# Nanobody mutations at the surface of a phosphatase-like domain

The nanobody covered a largely helical surface of its target, together with the neighbouring loops and a strand near the N terminus. The target was a beta-lactamase hydrolase-like protein phosphatase-like domain-containing protein from Alphaproteobacteria. All structures and outcomes were computational predictions, and none was confirmed by experiment.

Target sequence: MSIRQLTPEFFVAGQITPEDVPALKEHGFASLICNRPDGEEPGQPTVAEVTKAAEEIGLELVFIPVDHSSDLHEAATRTADALKHLPSPVLAYCRSGARSTTLFQAAQSIQT

Starting nanobody (VHH): DVQLVESGGGLVQPGGSLRLSCAASGFTFSIKIMGWFRQAPGKEREFIGAIIIDEGMIWYAYSEKGRFTISRDNSKNTLYLQMNSLRPEDTAVYYCAADTGSEQRGGYMQYWGQGTLVTVSS

Predicted complex (target, then binder):
Amino acid sequence: MSIRQLTPEFFVAGQITPEDVPALKEHGFASLICNRPDGEEPGQPTVAEVTKAAEEIGLELVFIPVDHSSDLHEAATRTADALKHLPSPVLAYCRSGARSTTLFQAAQSIQT
Amino acid sequence: DVQLVESGGGLVQPGGSLRLSCAASGFTFSIKIMGWFRQAPGKEREFIGAIIIDEGMIWYAYSEKGRFTISRDNSKNTLYLQMNSLRPEDTAVYYCAADTGSEQRGGYMQYWGQGTLVTVSS
């Protein structure tokens, strides 16, 4: 799993597993955003499974799924709102990190 | 390194159309995201939209939905911005940008073109 820093407070990654979550907390992440809808691939961890792992160790997770049919503006607004309240640093993930990266860009454009 | 070169800007009348091109060269196999931005005089740079190459997803900023179309040709190293129903407020320098997802550099969009000027005026 490769984690990329976009800002000091916001990071992106590809799909994470429930087993990854303890290491993410130890790395210093305070909250998670899942941008990947369930059911995209066989064997994909569900957001429920990752959320359970996060809650067990006190990490907050917000689900803002995006795919081909999504309204990017709506998802970007939800992301901007979440970032006002989520403790940083935040790790957002999707399949490869690219959706999370683009959604963050869109959210930054709304706030400015 | 990746190099981006925009072309296709120019003077167009209100209601007209323009197609901008962005040719990418260098380590293009590593590009994960390509996008378009613009900057009008005295304003901050504005996101127009992007293609997420490995997902096949194209996303647009809300304000430009319906008038602008982003596409990428079969060469896979050229990004296009088709702009229709142009208005004077679309006057700006238009930039192509690309991102590889690499940790080598923080921030968003690692590579930028020099820009191409679009002027929408009578």
């Amino acid at each position: 799993m490769s984690i990329r820093q976009l800002t000091p407070e916001f990071f992106v990654a590809g799909q994470i597993t429930p087993e990854d979550v303890p290491a993410l907390k130890e790395h210093g992440f305070a909250s998670l955003i899942c941008n990947r809808p369930d059911g995209e691939e066989p064997g994909q961890p569900t957001v429920a499974e990752v959320t359970k792992a996060a809650e067990e160790i006190g990490l907050e997770l917000v689900f803002i799924p995006v795919d081909h049919s999504s309204d990017l503006h709506e998802a970007a607004t939800r992301t901007a709102d979440a970032l006002k309240h989520l403790p940083s640093p935040v790790l957002a993930y999707c399949r490869s990190g690219a959706r999370s990266t683009t959604l963050f860009q869109a959210a930054q454009s709304i706030q400015t | 390194d990746v190099q981006l070169v925009e072309s296709g800007g120019g003077l167009v009348q209100p209601g007209g159309s323009l197609r901008l091109s962005c040719a990418a060269s260098g380590f293009t196999f590593s590009i994960k995201i390509m996008g378009w931005f613009r900057q009008a005089p005295g304003k901050e740079r504005e996101f127009i939209g992007a293609i997420i190459i490995d997902e096949g997803m194209i996303w647009y900023a809300y304000s430009e939905k319906g008038r602008f179309t982003i596409s990428r040709d079969n060469s896979k190293n050229t990004l296009y911005l088709q702009m229709n129903s142009l208005r004077p407020e679309d006057t700006a320098v238009y930039y192509c940008a690309a991102d590889t997802g690499s940790e080598q550099r923080g921030g968003y969009m690692q590579y930028w073109g020099q820009g191409t000027l679009v002027t929408v005026s009578s």

Residues are numbered sequentially along each chain, not by an antibody scheme, and belong to the nanobody unless marked as the target's. Each round was made from and compared with the template, the best design up to that point.

## 1. E55D

E55 in CDR2 formed salt bridges with target R95 and R99 and a backbone hydrogen bond with target H68. Shortening it to aspartate was expected to reduce affinity sharply. The complex could not be modelled reliably, possibly because the shorter acid fell short of the arginines.

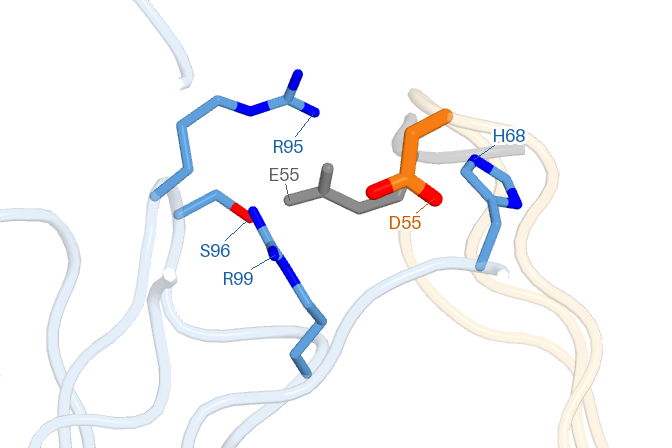
E55D near target H68, R95, S96 and R99, with the old side chain gray, the new one orange and target residues blue. Here and below, any dashes link polar atoms that lie close in one sampled model; the text goes by what most predictions agree on, which may be fewer bonds.

## 2. D54Y

D54 in CDR2 made a salt bridge with target R95 and a hydrogen bond to target S96. Tyrosine was predicted to be tolerated, without gain, and was not kept. It rested against target R95, while I52 lost contact with target T102. Ring packing may have compensated for the missing charge.

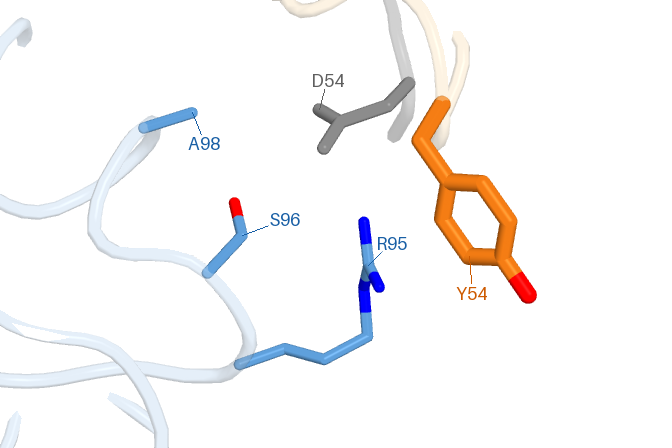
D54Y beside target R95, S96 and A98.

## 3. M57Q, D99Y and G101Y

M57 in CDR2 lay against target D67, H68 and R99. In CDR3, D99 formed a salt bridge with target R4, which G101 grazed. Together the mutations were predicted to be severely damaging. No reliable placement emerged, and no single mutation could be blamed.

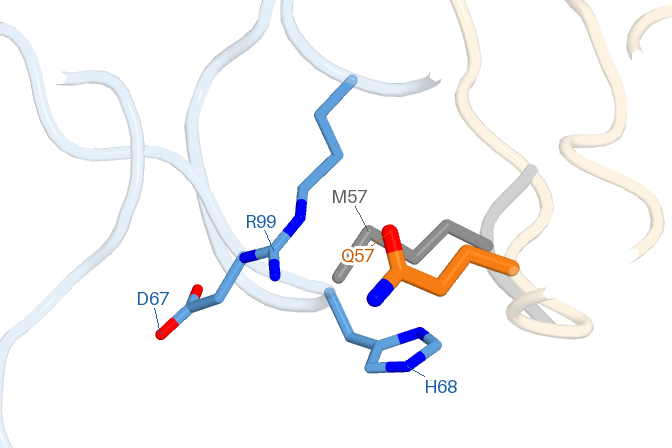
M57Q with target D67, H68 and R99.

## 4. G101L

G101 in CDR3 had only marginal contact with target R4. Leucine was expected to enhance affinity, and this variant became the template. L101 settled against target S96, G97 and A98. The added packing apparently outweighed losses in CDR2: the contact of I52 with target T102, the hydrogen bond of D54 to target S96 and the salt bridge of E55 with target R95.

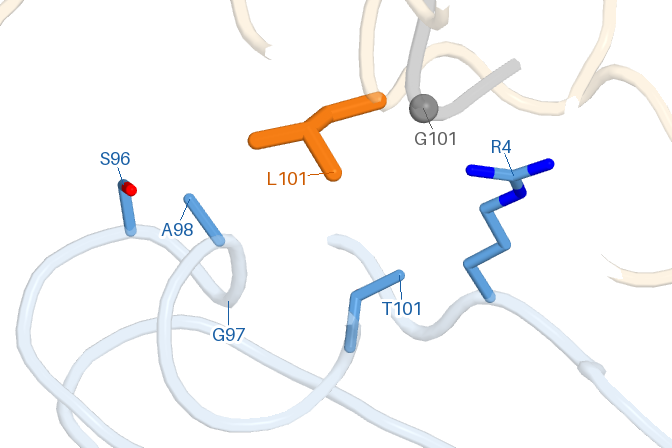
G101L among target R4, S96, G97, A98 and T101.

## 5. I52E, M57V and G107K

In CDR2, I52 touched target A98 and R99, and M57 touched target D67, H68 and R99. G107 in CDR3 skimmed target R4 and L6. The variant was expected to be a much weaker binder. Its position on the target was uncertain, although lost nonpolar packing around target R99 was a plausible cause.

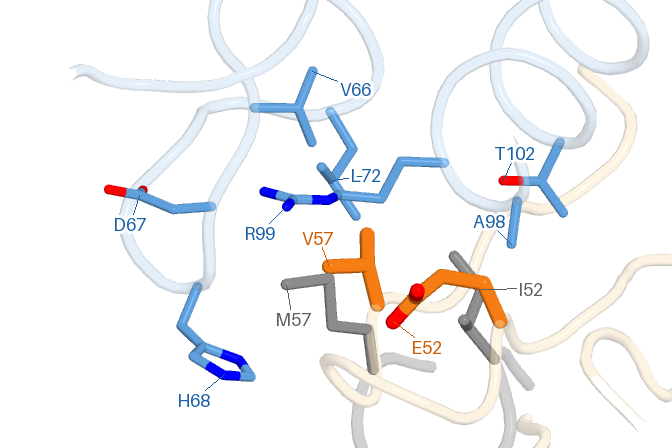
M57V and I52E near target D67, H68, A98, R99 and T102.

## 6. R105V

R105 in CDR3 had no consistent partner on the target. Valine was predicted to be tolerated, leaving the template unchanged. V105 only brushed target Q5, suggesting that this side chain contributed little.

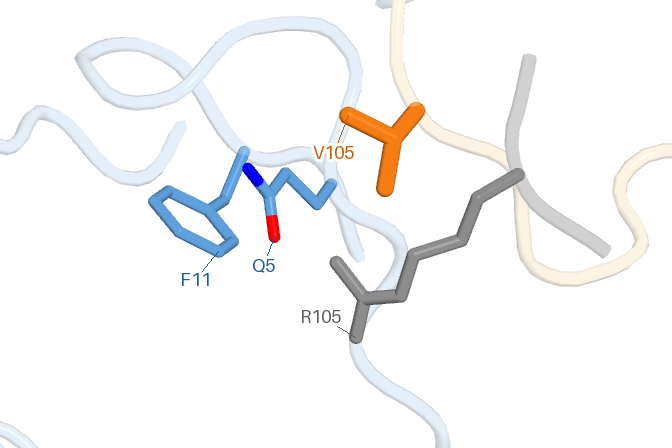
R105V with target Q5 and F11.

## 7. I52W, W59V and Y108N

I52 contacted target A98 and R99, while W59, also in CDR2, spanned target V66, L72, R99, T102 and L103. Y108 in CDR3 met target F104, Q105 and Q108. The combination was expected to reduce affinity greatly. It gave no dependable model, so crowding at position 52 could not be separated from the loss of either aromatic side chain.

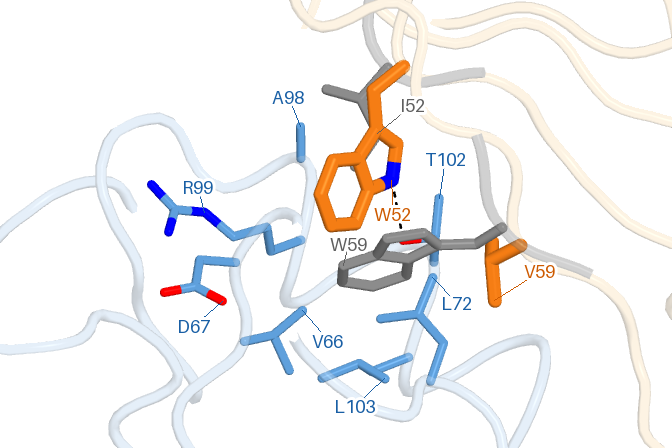
W59V and I52W near target V66, L72, A98, R99, T102 and L103.

## 8. L101Y

L101 lay over target S96, G97 and A98. Tyrosine was predicted to be highly damaging. It contacted target R4, S96 and G97 and hydrogen-bonded to the backbone of the latter two, but left target A98. A compact nonpolar fit probably mattered more than these bonds, which must compete with water.

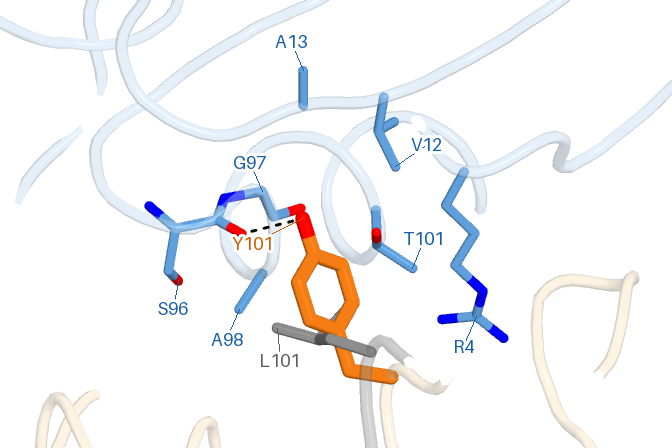
L101Y among target R4, S96, G97, A98 and T101.

## 9. D54W, W59F and D99Q

D54 and D99 formed salt bridges with target R95 and R4, respectively, and W59 covered the patch around target L72. This variant was expected to be a far weaker binder. W54 leaned on target R95, F59 kept most of the patch but lost target R99, and Q99 had no stable contact. The lost charge pairs and the smaller ring may each have contributed.

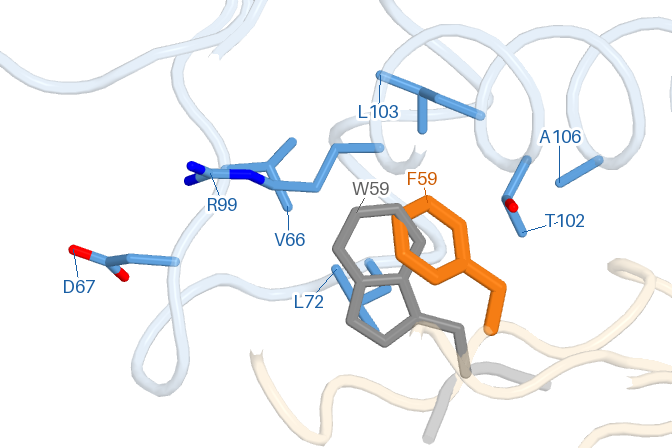
W59F with target V66, L72, R99, T102 and L103.

## 10. L101I

L101, which touched target S96, G97 and A98, was exchanged for its isomer. The mutation was expected to reduce affinity. I101 no longer reached target S96, although E55 regained its salt bridge with target R95. Branching closer to the backbone seemed to suit the site less well.

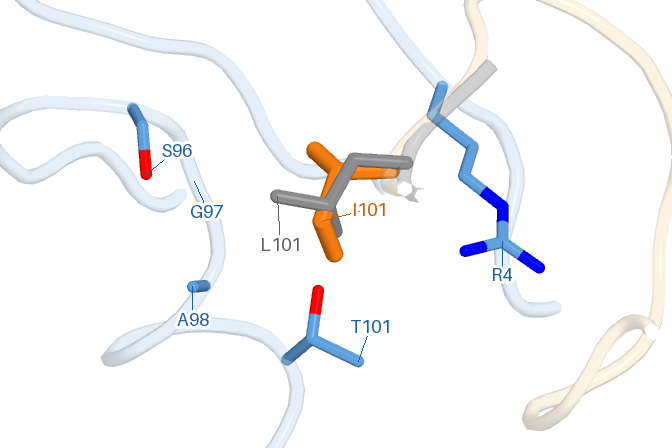
L101I beside target R4, S96, G97, A98 and T101.

## 11. E55R

In the template, E55 lay alongside target R99 and formed a salt bridge with it. Reversing the charge was predicted to be strongly damaging. No trustworthy complex resulted, plausibly because of repulsion by the target's arginines. Taken with round 1, this suggested a need for both glutamate's charge and its length.

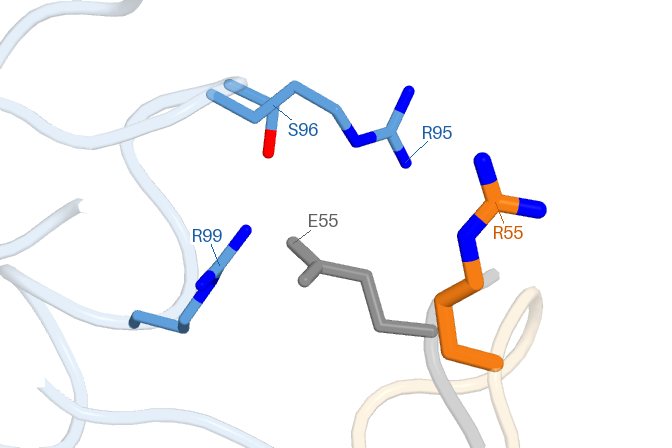
E55R, laid onto the earlier design's pose, with target R95, S96 and R99.

## 12. A50Q

A50 in CDR2 made only light contact with target T102. Glutamine was expected to reduce affinity substantially. Q50 just reached target T102 and Q105, and Y108 gained a hydrogen bond to the latter, but framework F47 lost target A106. The extra bulk may have disturbed the fit against the helix.

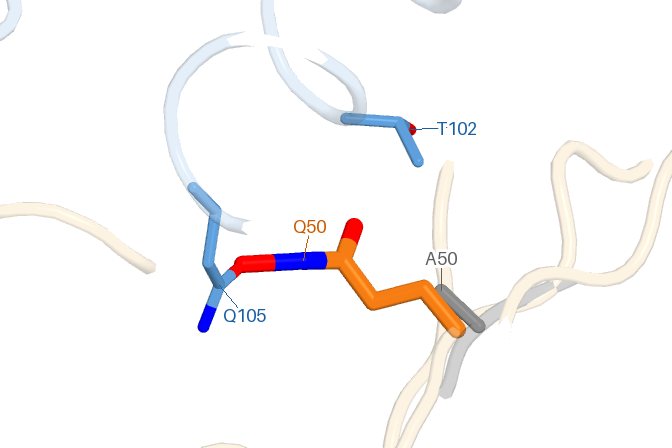
A50Q with target T102 and Q105.

## 13. S30P, R105V and G107R

S30 in CDR1 and R105 had no persistent contacts, and G107 grazed target R4 and L6. The set was predicted to be advantageous, and all three mutations entered the template.

P30 and V105 found no steady partner, while R107 lightly touched target L6, T7, F104 and Q108. Elsewhere, framework F37 met target Q105, I52 regained target T102, and D54 added a backbone hydrogen bond with target R95. The gain may therefore have been indirect. R105V alone had been neutral, but neither S30P nor G107R was tested separately.

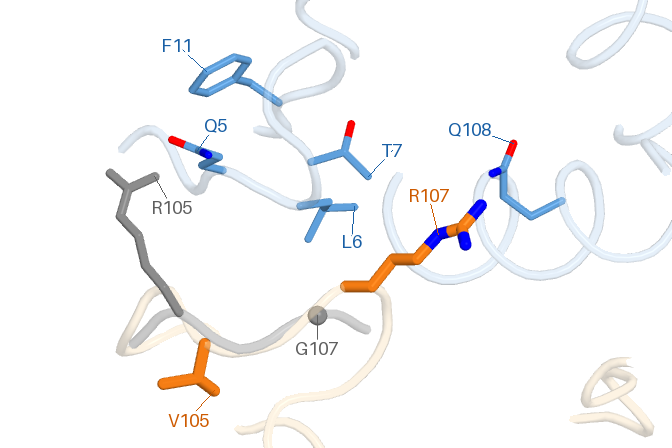
G107R and R105V near target Q5, L6, T7, F11 and Q108.

## 14. G106N

G106 in CDR3 scarcely reached target L6. Asparagine was expected to leave affinity about the same and was not adopted. N106 hydrogen-bonded to target Q5, and the backbone of R107 paired with that of target L6. These bonds perhaps only replaced similar ones to water.

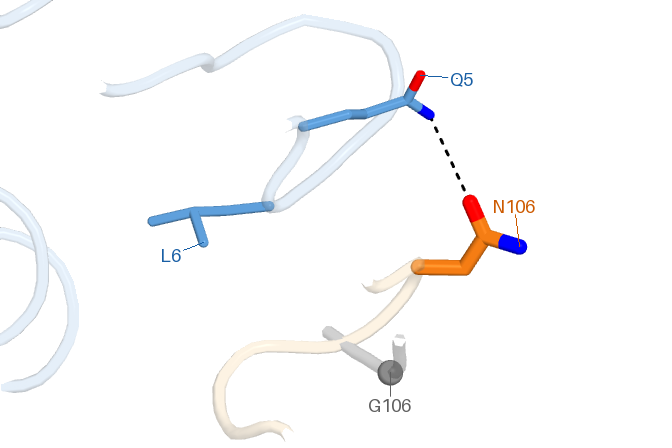
G106N beside target Q5 and L6.

## 15. L101D

L101 now rested on target S96 and A98. The aspartate variant was expected to be a much weaker binder. D101 held no lasting contact, and both Y108 and M109 lost interactions with target Q105, although W59 gained target L103. A short, charged group probably could not replace leucine's packing.

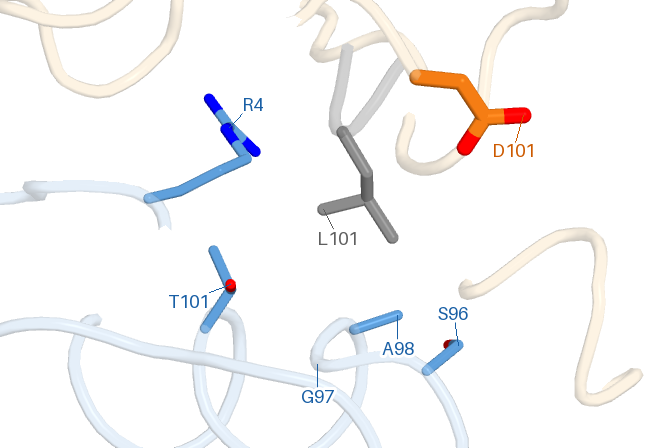
L101D with target R4, S96, G97, A98 and T101.

## 16. L101A, Q104D and G106N

Within CDR3, L101 contacted target S96 and A98, Q104 skimmed target R4 and Q5, and G106 brushed target L6. The combination was predicted to be damaging. A101 only grazed target R4, D104 had no regular partner, and N106 again bonded to target Q5. Since G106N alone was neutral, trimming the leucine was a likely cause, though Q104D could not be excluded.

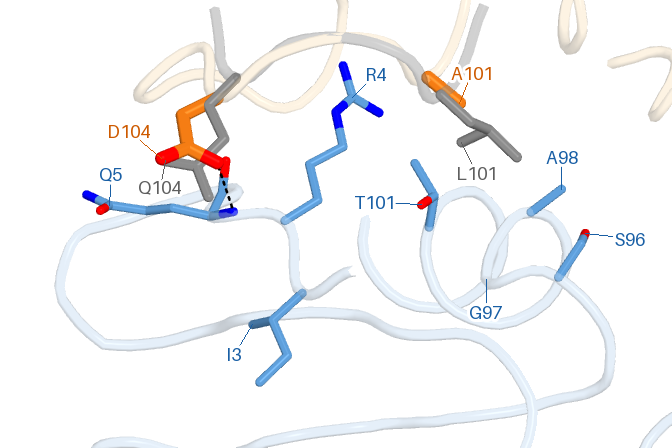
L101A and Q104D near target R4, Q5, S96, G97 and A98.

## 17. M109L

M109 in CDR3 lay against target Q105. Leucine was expected to enhance affinity and was kept. L109 retained that contact, while R107 gained contact with target T7 and backbone hydrogen bonds with target L6 and Q105. Y108 lost its interactions with target Q105. The less flexible leucine may have helped to reseat the loop.

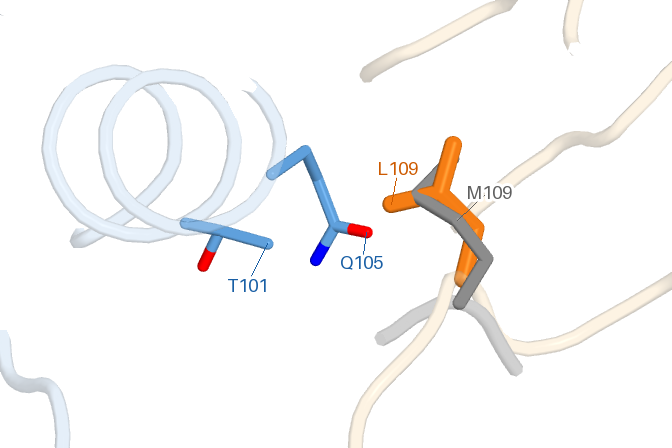
M109L with target T101 and Q105.

## The resulting design and the target's preferences

The best design came from round 17 and carried S30P, G101L, R105V, G107R and M109L. Its interface was modelled with confidence, and it was expected to be a far stronger binder than the starting nanobody.

Final sequence: DVQLVESGGGLVQPGGSLRLSCAASGFTFPIKIMGWFRQAPGKEREFIGAIIIDEGMIWYAYSEKGRFTISRDNSKNTLYLQMNSLRPEDTAVYYCAADTLSEQVGRYLQYWGQGTLVTVSS

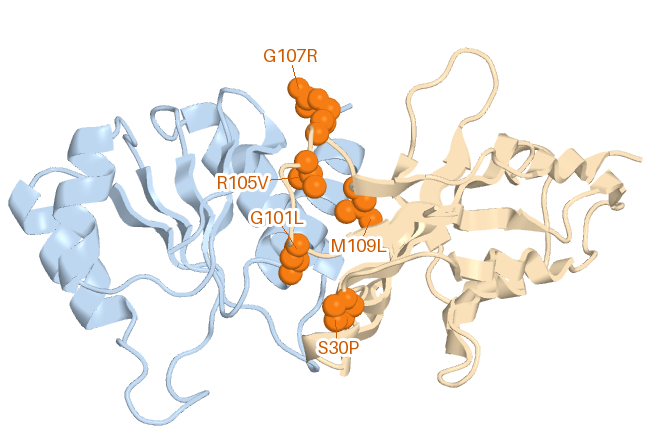
The final complex, with the target pale blue, the nanobody pale orange and side chains that differ from the start as orange spheres.

The predictions favored a nonpolar core bordered by acids facing the target's arginines. I33, F37, F47, I52, M57 and W59 covered the helices and an adjacent loop, although I52, M57 and W59 were mutated only in combinations and the others not at all. Glutamate was preferred at position 55, opposite target R95 and R99, whereas position 54 also accepted tyrosine. D99 paired with target R4 but was never changed alone.

In CDR3, the models favored leucine at position 101, against target A98, and at position 109, against target Q105. R107 linked the target's strand and helix, though its own contribution was not isolated. The predictions argued against shortening E55 or reversing its charge, enlarging A50 to glutamine, and placing an aromatic, acidic or β-branched residue at position 101. Added hydrogen bonds did not reliably improve predicted affinity.